The target is a transcriptional regulator from Halobacteriales, possibly just one domain of it.

Target sequence: MSEVDDAILEFLHALGRPGGAQVALPPRPIWYHLVNELETLDKSPATFSRRLKQLTERGLLEMRDENAAYYRISETGLAYLDGEITAEQLLLSEE

Starting antibody Fv, numbered sequentially along each chain: VH: QVQLVQSGGGVVQPGRSLKLSCLASGYTGRPRFMNWVKQRPGRGLEWIGRISEESGSTHYNQDFKDRFTISRDKSKNTLYLQMNSLRPEDTAVYYCARGGHFTLDDWGQGTLVTVSS VL: DIQMTQSPSTLSASVGDRVTITCKASENIYFLLSWYQQKPGKAPKLLIYGAGNLQTGVPSRFSGSGSGTDFTLTISSLQPDDFATYYCGQFVRKPFTFGQGTKVEVK

Backbone model:
């Protein structure tokens, strides 16, 4: 897990409840905000797409729409942000 | 439970320097950011800057960048604020705070700095 | 810089009152707004993050809402422990900025 991964999870978490429903976003709006607005991350859109896929494979994100890559934070991702589980524990606890 | 214990304040004359400390303990979970925040008497909160616990990279409010430097000693788990060329308007309570990218989750007790002739 | 403007600056209320504080950002900050409570002589305390998410240990009488530029903190039934100054803050664009504060005091 990296500073980029934490930024993605924190961002999607903060956006996820404007009316009770989790918001899902495609990679470009996520990349645009985190690179252009925060200036703490200097990664390409391709890097972000790869990180989003990897976070989804680890169960920290989920896709809302299988036909378009729209990502939102999962319950497991929330537990990670709260310090209740680690990324290593997610790999070990996977069936 | 994160605890942030501050020290290093006091009364100093204009033009002098002062170094504030913030000792952190009780860390669990992922790396985050350590921040400094200024509060002048009877005024609101002003963000000074932060340092990444993971990379050590720093980011500053431009109003402070010329005179204030943020650093961290990983071995002592201590955050520092070096304040140079102090002015009367630097009289304030200074807080350290730990948080993620978008929040300040845990705060130190504050350190009073008084810059006076 | 993103300016954060709170209303009102001071609010007189009684125990049991419903209290509403507003915060307006000069630019779109999406839902990335935090609310902090500060009592005299104490450090600020995080209450709400992401506009409406309660921080652990914060009583459920506190709630937040809003998005974009207009945000609201609500205390549904004011308690004696809630007399304090409240600040909104944004950590979207550097420099990170706070509102000027709203003091909630005894009527």
């Amino acid at each position: 897990m990296s500073e980029v991964d934490d930024a993605i999870l924190e961002f999607l978490h903060a956006l996820g409840r404007p009316g009770g429903a989790q918001v899902a976003l495609p990679p470009r709006p996520i990349w645009y905000h985190l690179v252009n607005e925060l200036e703490t991350l200097d990664k390409s859109p391709a890097t972000f797409s790869r990180r989003l896929k990897q976070l989804t494979e680890r169960g920290l994100l989920e896709m809302r729409d299988e036909n378009a890559a729209y990502y939102r934070i999962s319950e497991t991702g929330l537990a990670y942000l709260d310090g209740e589980i680690t990324a290593e524990q997610l790999l070990l606890s996977e069936e | 439970q994160v605890q942030l214990v501050q020290s290093g304040g006091g009364v100093v004359q204009p033009g002098r320097s002062l170094k504030l400390s913030c000792l952190a303990s009780g860390y669990t979970g992922r790396p985050r950011f350590m921040n400094w925040v200024k509060q002048r008497p009877g005024r609101g909160l002003e963000w000074i800057g932060r340092i990444s616990e993971e990379s050590g990279s720093t980011h500053y409010n431009q109003d402070f960048k010329d005179r204030f430097t943020i650093s961290r000693d990983k071995s002592k788990n201590t955050l520092y604020l070096q304040m140079n060329s102090l002015r009367p308007e630097d009289t304030a309570v200074y807080y350290c705070a730990r948080g993620g990218h978008f929040t300040l989750d845990d705060w130190g007790q504050g350190t009073l700095v008084t810059v006076s002739s | 810089d993103i300016q954060m403007t709170q209303s009102p600056s001071t609010l007189s209320a009684s125990v049991g009152d419903r209290v509403t504080i507003t915060c307006k950002a000069s630019e779109n900050i999406y839902f990335l707004l935090s609310w902090y409570q500060q009592k005299p002589g104490k450090a600020p305390k995080l209450l709400i993050y992401g506009a409406g998410n309660l921080q652990t240990g914060v009583p459920s009488r506190f709630s937040g809402s809003g998005s974009g530029t207009d945000f609201t903190l609500t205390i549904s039934s004011l308690q004696p422990d809630d007399f304090a100054t409240y600040y909104c803050g944004q950590f979207v664009r550097k420099p990170f900025t706070f509102g000027q504060g709203t003091k909630v005091e005894v009527k």

Every structure and binding effect described here is computed rather than measured.

What does light-chain Y30T do in CDR-L1?

Result: The mutant is expected to be a stronger binder and becomes the best design so far. Tyrosine rests against target H33, which the smaller threonine only grazes, while light-chain N53 gains a hydrogen bond to the backbone of target A14. Losing the ring may let the light chain settle differently.

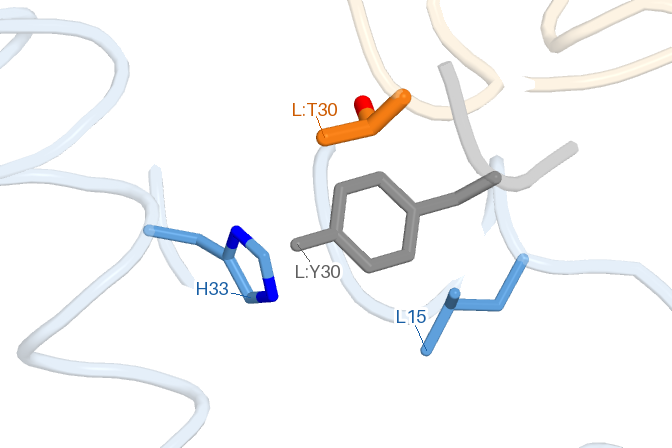
Light-chain Y30T near target L15 and H33, with the old side chain in gray, the new one in orange and target residues in blue. Dashes in these pictures mark polar contacts in a single prediction; the description keeps to bonds found in a majority of the models.

How does heavy-chain T28Y, in CDR-H1, compare?

Result: Expected binding is about the same, so T28 stays. Threonine just brushes target G83, and tyrosine finds no lasting contact.

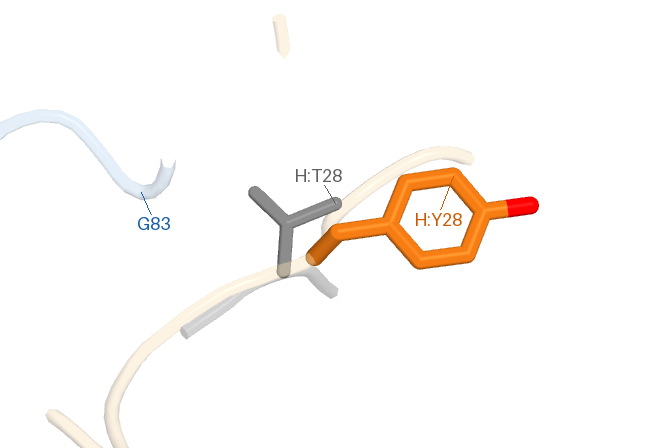
Heavy-chain T28Y with target G83.

What happens with heavy-chain R30Y, in the same loop?

Result: A stronger binder is expected, and the mutation is kept. Arginine forms salt bridges with target D6 and E10 and lies against Y80 and L81. Tyrosine packs against the same residues, with a hydrogen bond to E10 in place of the salt bridges. Heavy-chain E54 and H101 lose their packing on target E3. The ring may suit this partly hydrophobic patch better than a flexible, charged side chain.

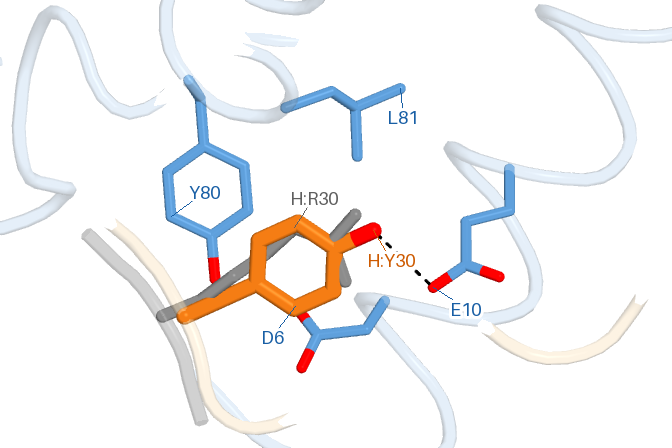
Heavy-chain R30Y with target D6, E10, Y80 and L81.

Does heavy-chain S55Q, in CDR-H2, make a difference?

Result: The mutant is expected to bind about as well as the best design so far and is set aside. Glutamine packs against target E3, which serine hardly reaches, but the added contact brings no clear benefit.

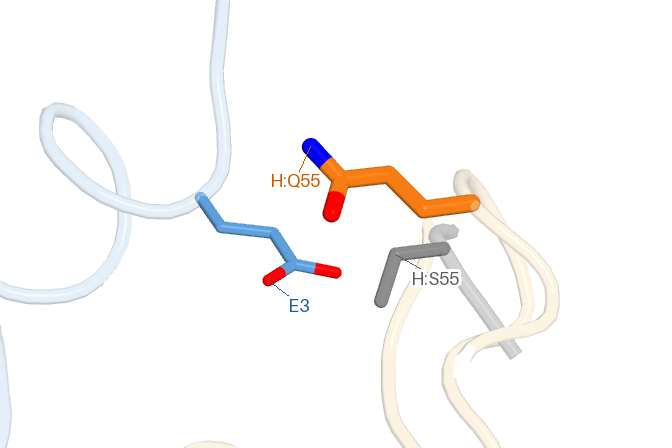
Heavy-chain S55Q with target E3.

What about heavy-chain S52D in CDR-H2 together with light-chain V92A+R93H in CDR-L3?

Result: This combination is expected to be a stronger binder, and all three mutations carry forward. In the light chain, H93 packs against target L38, whereas arginine only skims E37. A92 keeps valine's faint touch on L38 but not on E37. In the heavy chain, S52 grazes target E3, and D52 puts a negative charge near it, normally a liability.

Elsewhere, heavy-chain R32 trades a hydrogen bond to the backbone of target L81 for one to the backbone of S2, and now packs against E3 and D6. Light-chain L32 loses its packing on target F11. No single mutation can be credited, since none is tested alone.

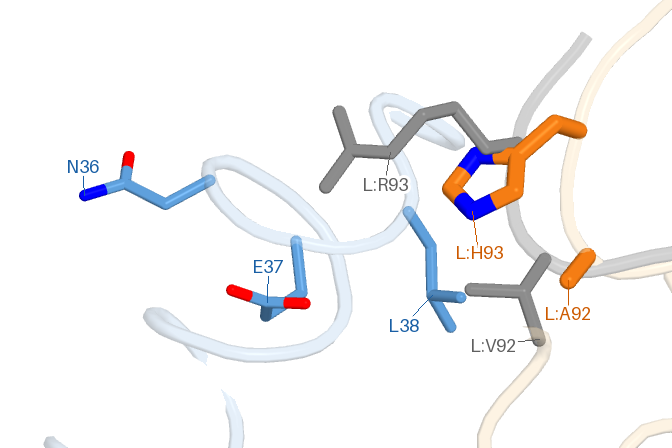
Light-chain V92A+R93H with target N36, E37 and L38.

How does light-chain L32F fare in CDR-L1?

Result: Little change in binding is expected, and L32 remains. Leucine sits against target L38, and phenylalanine reaches F11 as well. The ring suits these hydrophobic neighbors, but the extra reach appears insufficient on its own.

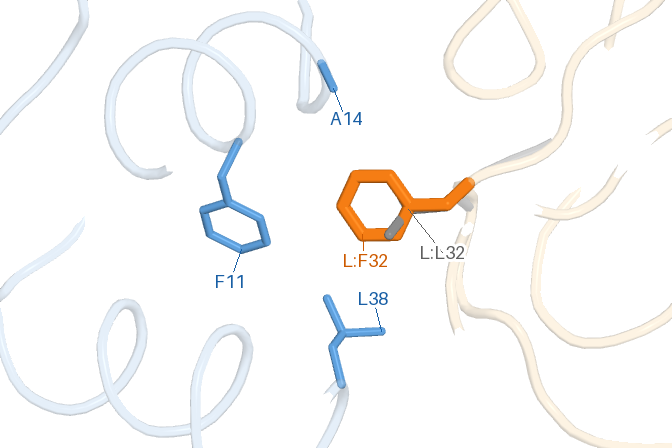
Light-chain L32F with target F11, A14 and L38.

What comes of heavy-chain T28N?

Result: The mutant is expected to be neither a stronger nor a weaker binder, and it is not kept. Asparagine packs against target T86, which threonine now only brushes. Together with T28Y, this suggests a peripheral position.

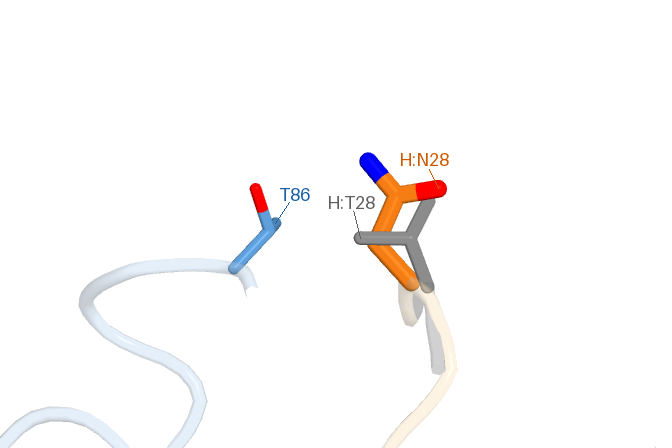
Heavy-chain T28N with target T86.

What is the effect of heavy-chain G100F, in CDR-H3?

Result: A far weaker binder is expected, so the mutation is dropped. Glycine makes only glancing contact with target E10. With phenylalanine, the complex cannot be modelled reliably, so its contacts are unknown. A bulky, nonpolar ring may not fit beside this acidic residue.

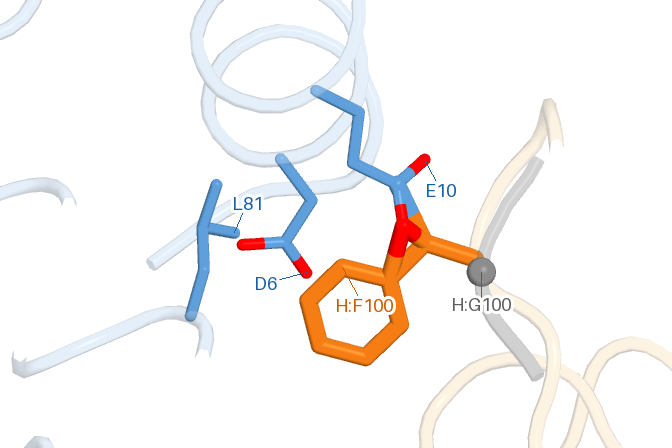
Heavy-chain G100F with target D6, E10 and L81.

And heavy-chain G100N?

Result: This mutant is expected to be a stronger binder and becomes the best design so far. Asparagine packs against target E10, which glycine scarcely touches, although heavy-chain H101 loses its packing on E10 and heavy-chain F102 on target L38. The position seems to have room for a modest polar side chain, though not for phenylalanine.

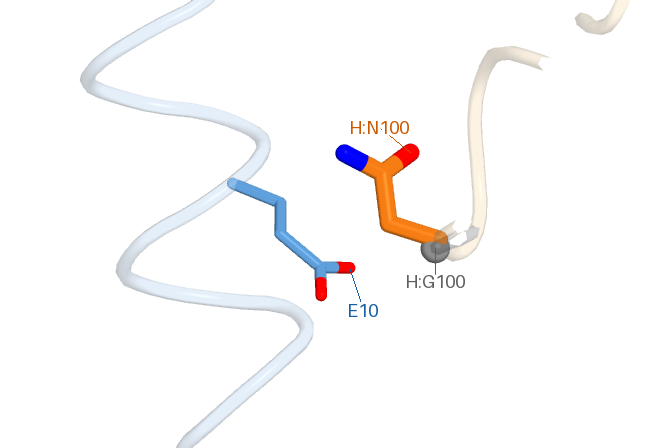
Heavy-chain G100N with target E10.

What does heavy-chain R32Y do in CDR-H1?

Result: The mutant is expected to be a much weaker binder, and R32 stays. Arginine hydrogen-bonds to the backbone of target S2, packs against E3 and D6, and forms a salt bridge with D6. Tyrosine holds no stable contact. Heavy-chain H101 also loses its packing on D6, while light-chain Y49 gains packing on target A14. Arginine's reach and positive charge probably both matter at this acidic end of the target's first helix.

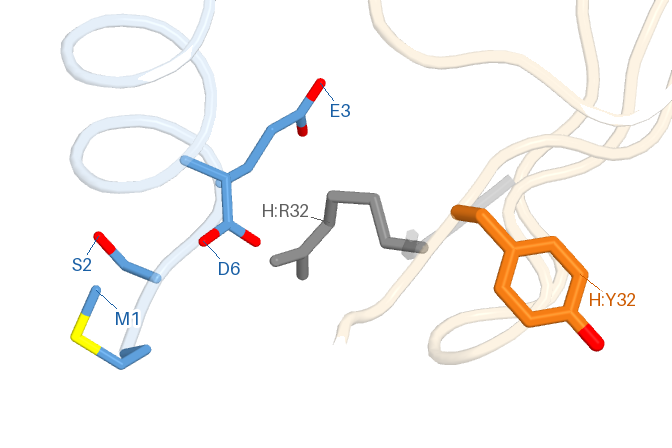
Heavy-chain R32Y with target M1, S2, E3 and D6.

How does heavy-chain H101Y, in CDR-H3, turn out?

Result: A much weaker binder is expected, and the mutant is discarded. Histidine hydrogen-bonds to target E3 and E10, packs against D6, A7 and T40, and also bonds to E10 through its backbone. The tyrosine mutant has no dependable modelled arrangement. Its larger ring probably cannot reproduce histidine's compact, polar fit.

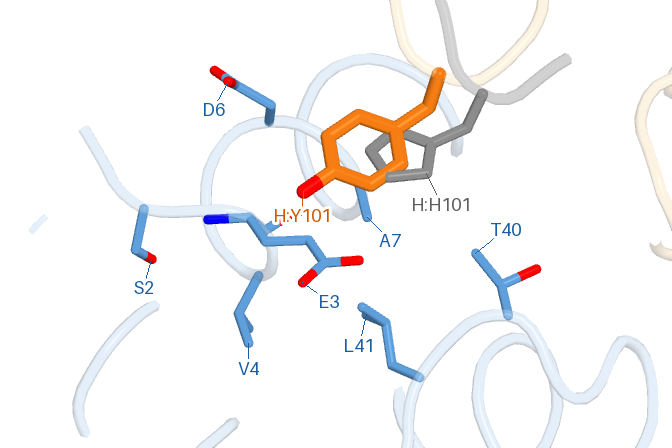
Heavy-chain H101Y with target S2, E3, V4, D6, A7, T40 and L41.

What if heavy-chain Y30R restores the starting residue?

Result: The reversion is expected to be a weaker binder, so Y30 stays. Arginine regains its salt bridges with target D6 and E10 and packs against Y80, L81 and G83, but lacks tyrosine's packing on D6 and E10. Heavy-chain H101 loses packing on D6, while heavy-chain T28 gains it on target G83 and light-chain Y49 on target A14. Both directions of this swap suggest that the ring's fit outweighs charge pairing here.

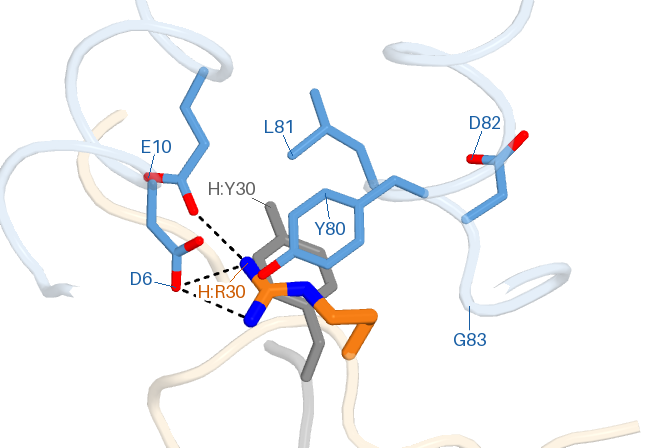
Heavy-chain Y30R with target D6, E10, Y80, L81, D82 and G83.

Where does light-chain T30E leave the design?

Result: Expected binding is essentially unchanged, and T30 is retained. Threonine lightly touches target E37 and L38. Glutamate hydrogen-bonds to H33 and packs against L38, but brings its negative charge close to E37, which may cancel those gains.

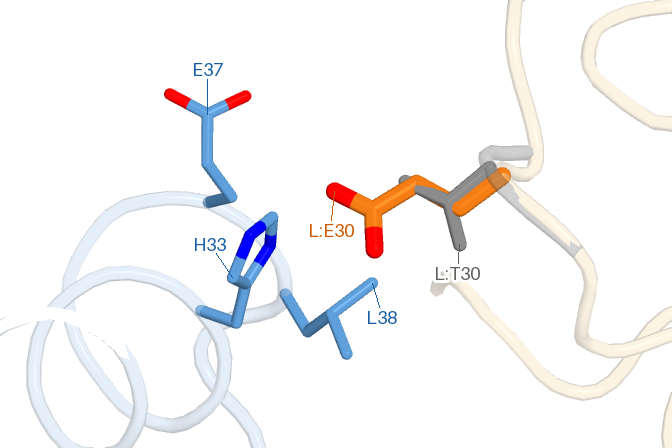
Light-chain T30E with target H33, E37 and L38.

What follows from heavy-chain D52E?

Result: This mutant is expected to be a weaker binder and is not carried forward. Both acids sit near the like charge of target E3. With glutamate, however, heavy-chain R32 loses its packing on E3 and D6 and its salt bridge with D6. The longer side chain may disturb that arginine.

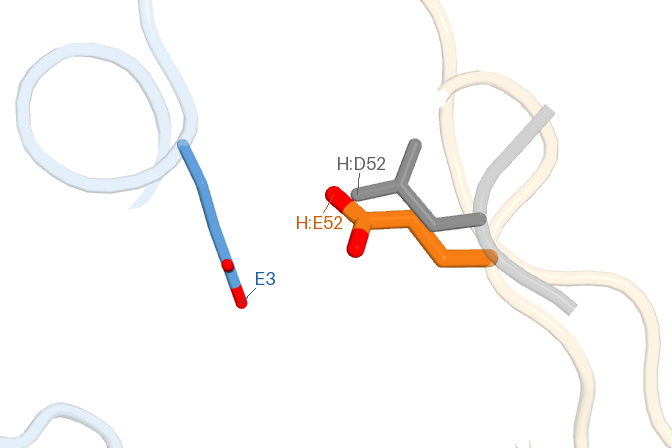
Heavy-chain D52E with target E3.

How does light-chain L32W compare?

Result: A stronger binder is expected, and the mutation is kept. Where leucine packs only against target L38, tryptophan also covers F11 and A14 and hydrogen-bonds to H33. In the heavy chain, F33 gains packing on target E3, H101 on E10 and F102 on L38, though F102 loses it on F11. Since phenylalanine makes little difference here, tryptophan's broader ring, its hydrogen-bonding NH, or both may explain the gain.

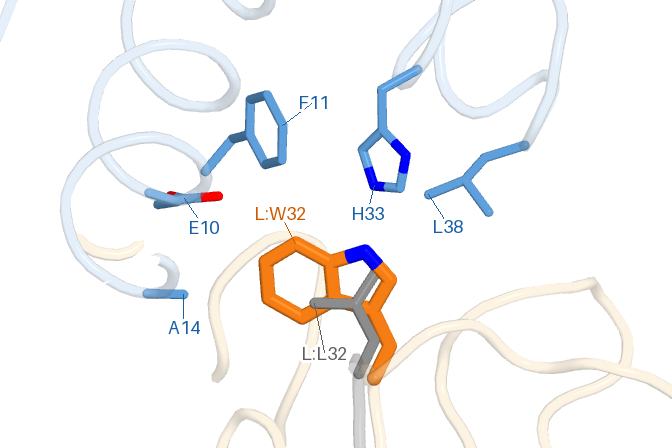
Light-chain L32W with target E10, F11, A14, H33 and L38.

What happens with heavy-chain F102D, in CDR-H3?

Result: The mutant is expected to be a far weaker binder, so F102 stays. Phenylalanine nestles against target E10, L34, L38 and T40, whereas the aspartate mutant cannot be placed on the target with confidence. The mutation likely removes hydrophobic packing while pushing a negative charge toward E10.

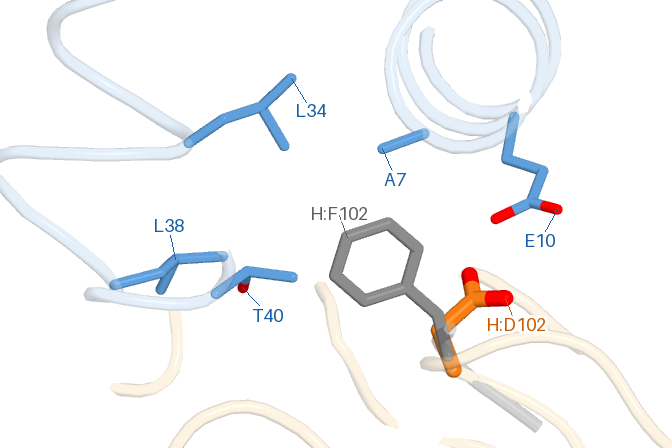
Heavy-chain F102D, overlaid on the earlier design's pose, with target A7, E10, L34, L38 and T40.

The best design overall carries heavy-chain R30Y+S52D+G100N and light-chain Y30T+L32W+V92A+R93H. It is expected to be a far stronger binder than the starting antibody, and its interface is predicted with confidence.

Final sequence: VH: QVQLVQSGGGVVQPGRSLKLSCLASGYTGYPRFMNWVKQRPGRGLEWIGRIDEESGSTHYNQDFKDRFTISRDKSKNTLYLQMNSLRPEDTAVYYCARGNHFTLDDWGQGTLVTVSS VL: DIQMTQSPSTLSASVGDRVTITCKASENITFWLSWYQQKPGKAPKLLIYGAGNLQTGVPSRFSGSGSGTDFTLTISSLQPDDFATYYCGQFAHKPFTFGQGTKVEVK

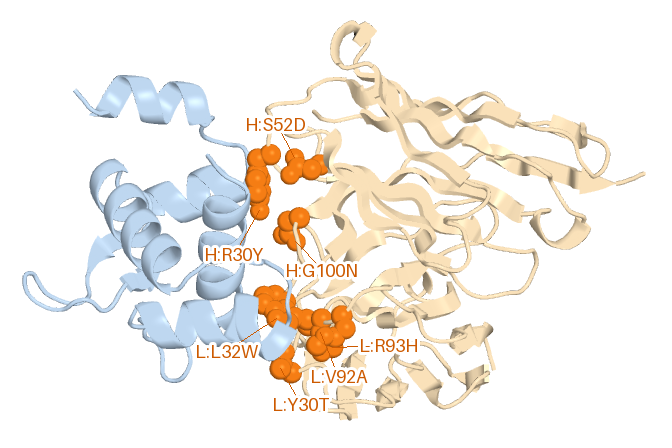
The final complex, with the target in pale blue, the binder in pale orange and side chains that differ from the start as orange spheres.

What does this target want from a binder?

Along the acidic stretch of target E3, D6 and E10, the predictions favor a long, positive arginine at heavy-chain 32, a compact histidine at 101 and a modest polar asparagine at 100. At heavy-chain 30, where that stretch meets target Y80 and L81, they prefer tyrosine to arginine.

On the hydrophobic surface around target F11, A14, L34 and L38, they favor aromatic side chains: phenylalanine at heavy-chain 102 and tryptophan at light-chain 32, which also hydrogen-bonds to target H33. Light-chain F31, Y49, N53 and H93 add modelled contacts, though their individual contributions are untested. Light-chain 30 does better with threonine than tyrosine.

The predictions argue against phenylalanine at heavy-chain 100, tyrosine at heavy-chain 32 or 101, an acid at heavy-chain 102, and lengthening heavy-chain D52 to glutamate. Extra contact at heavy-chain 28 or 55 brings little expected benefit.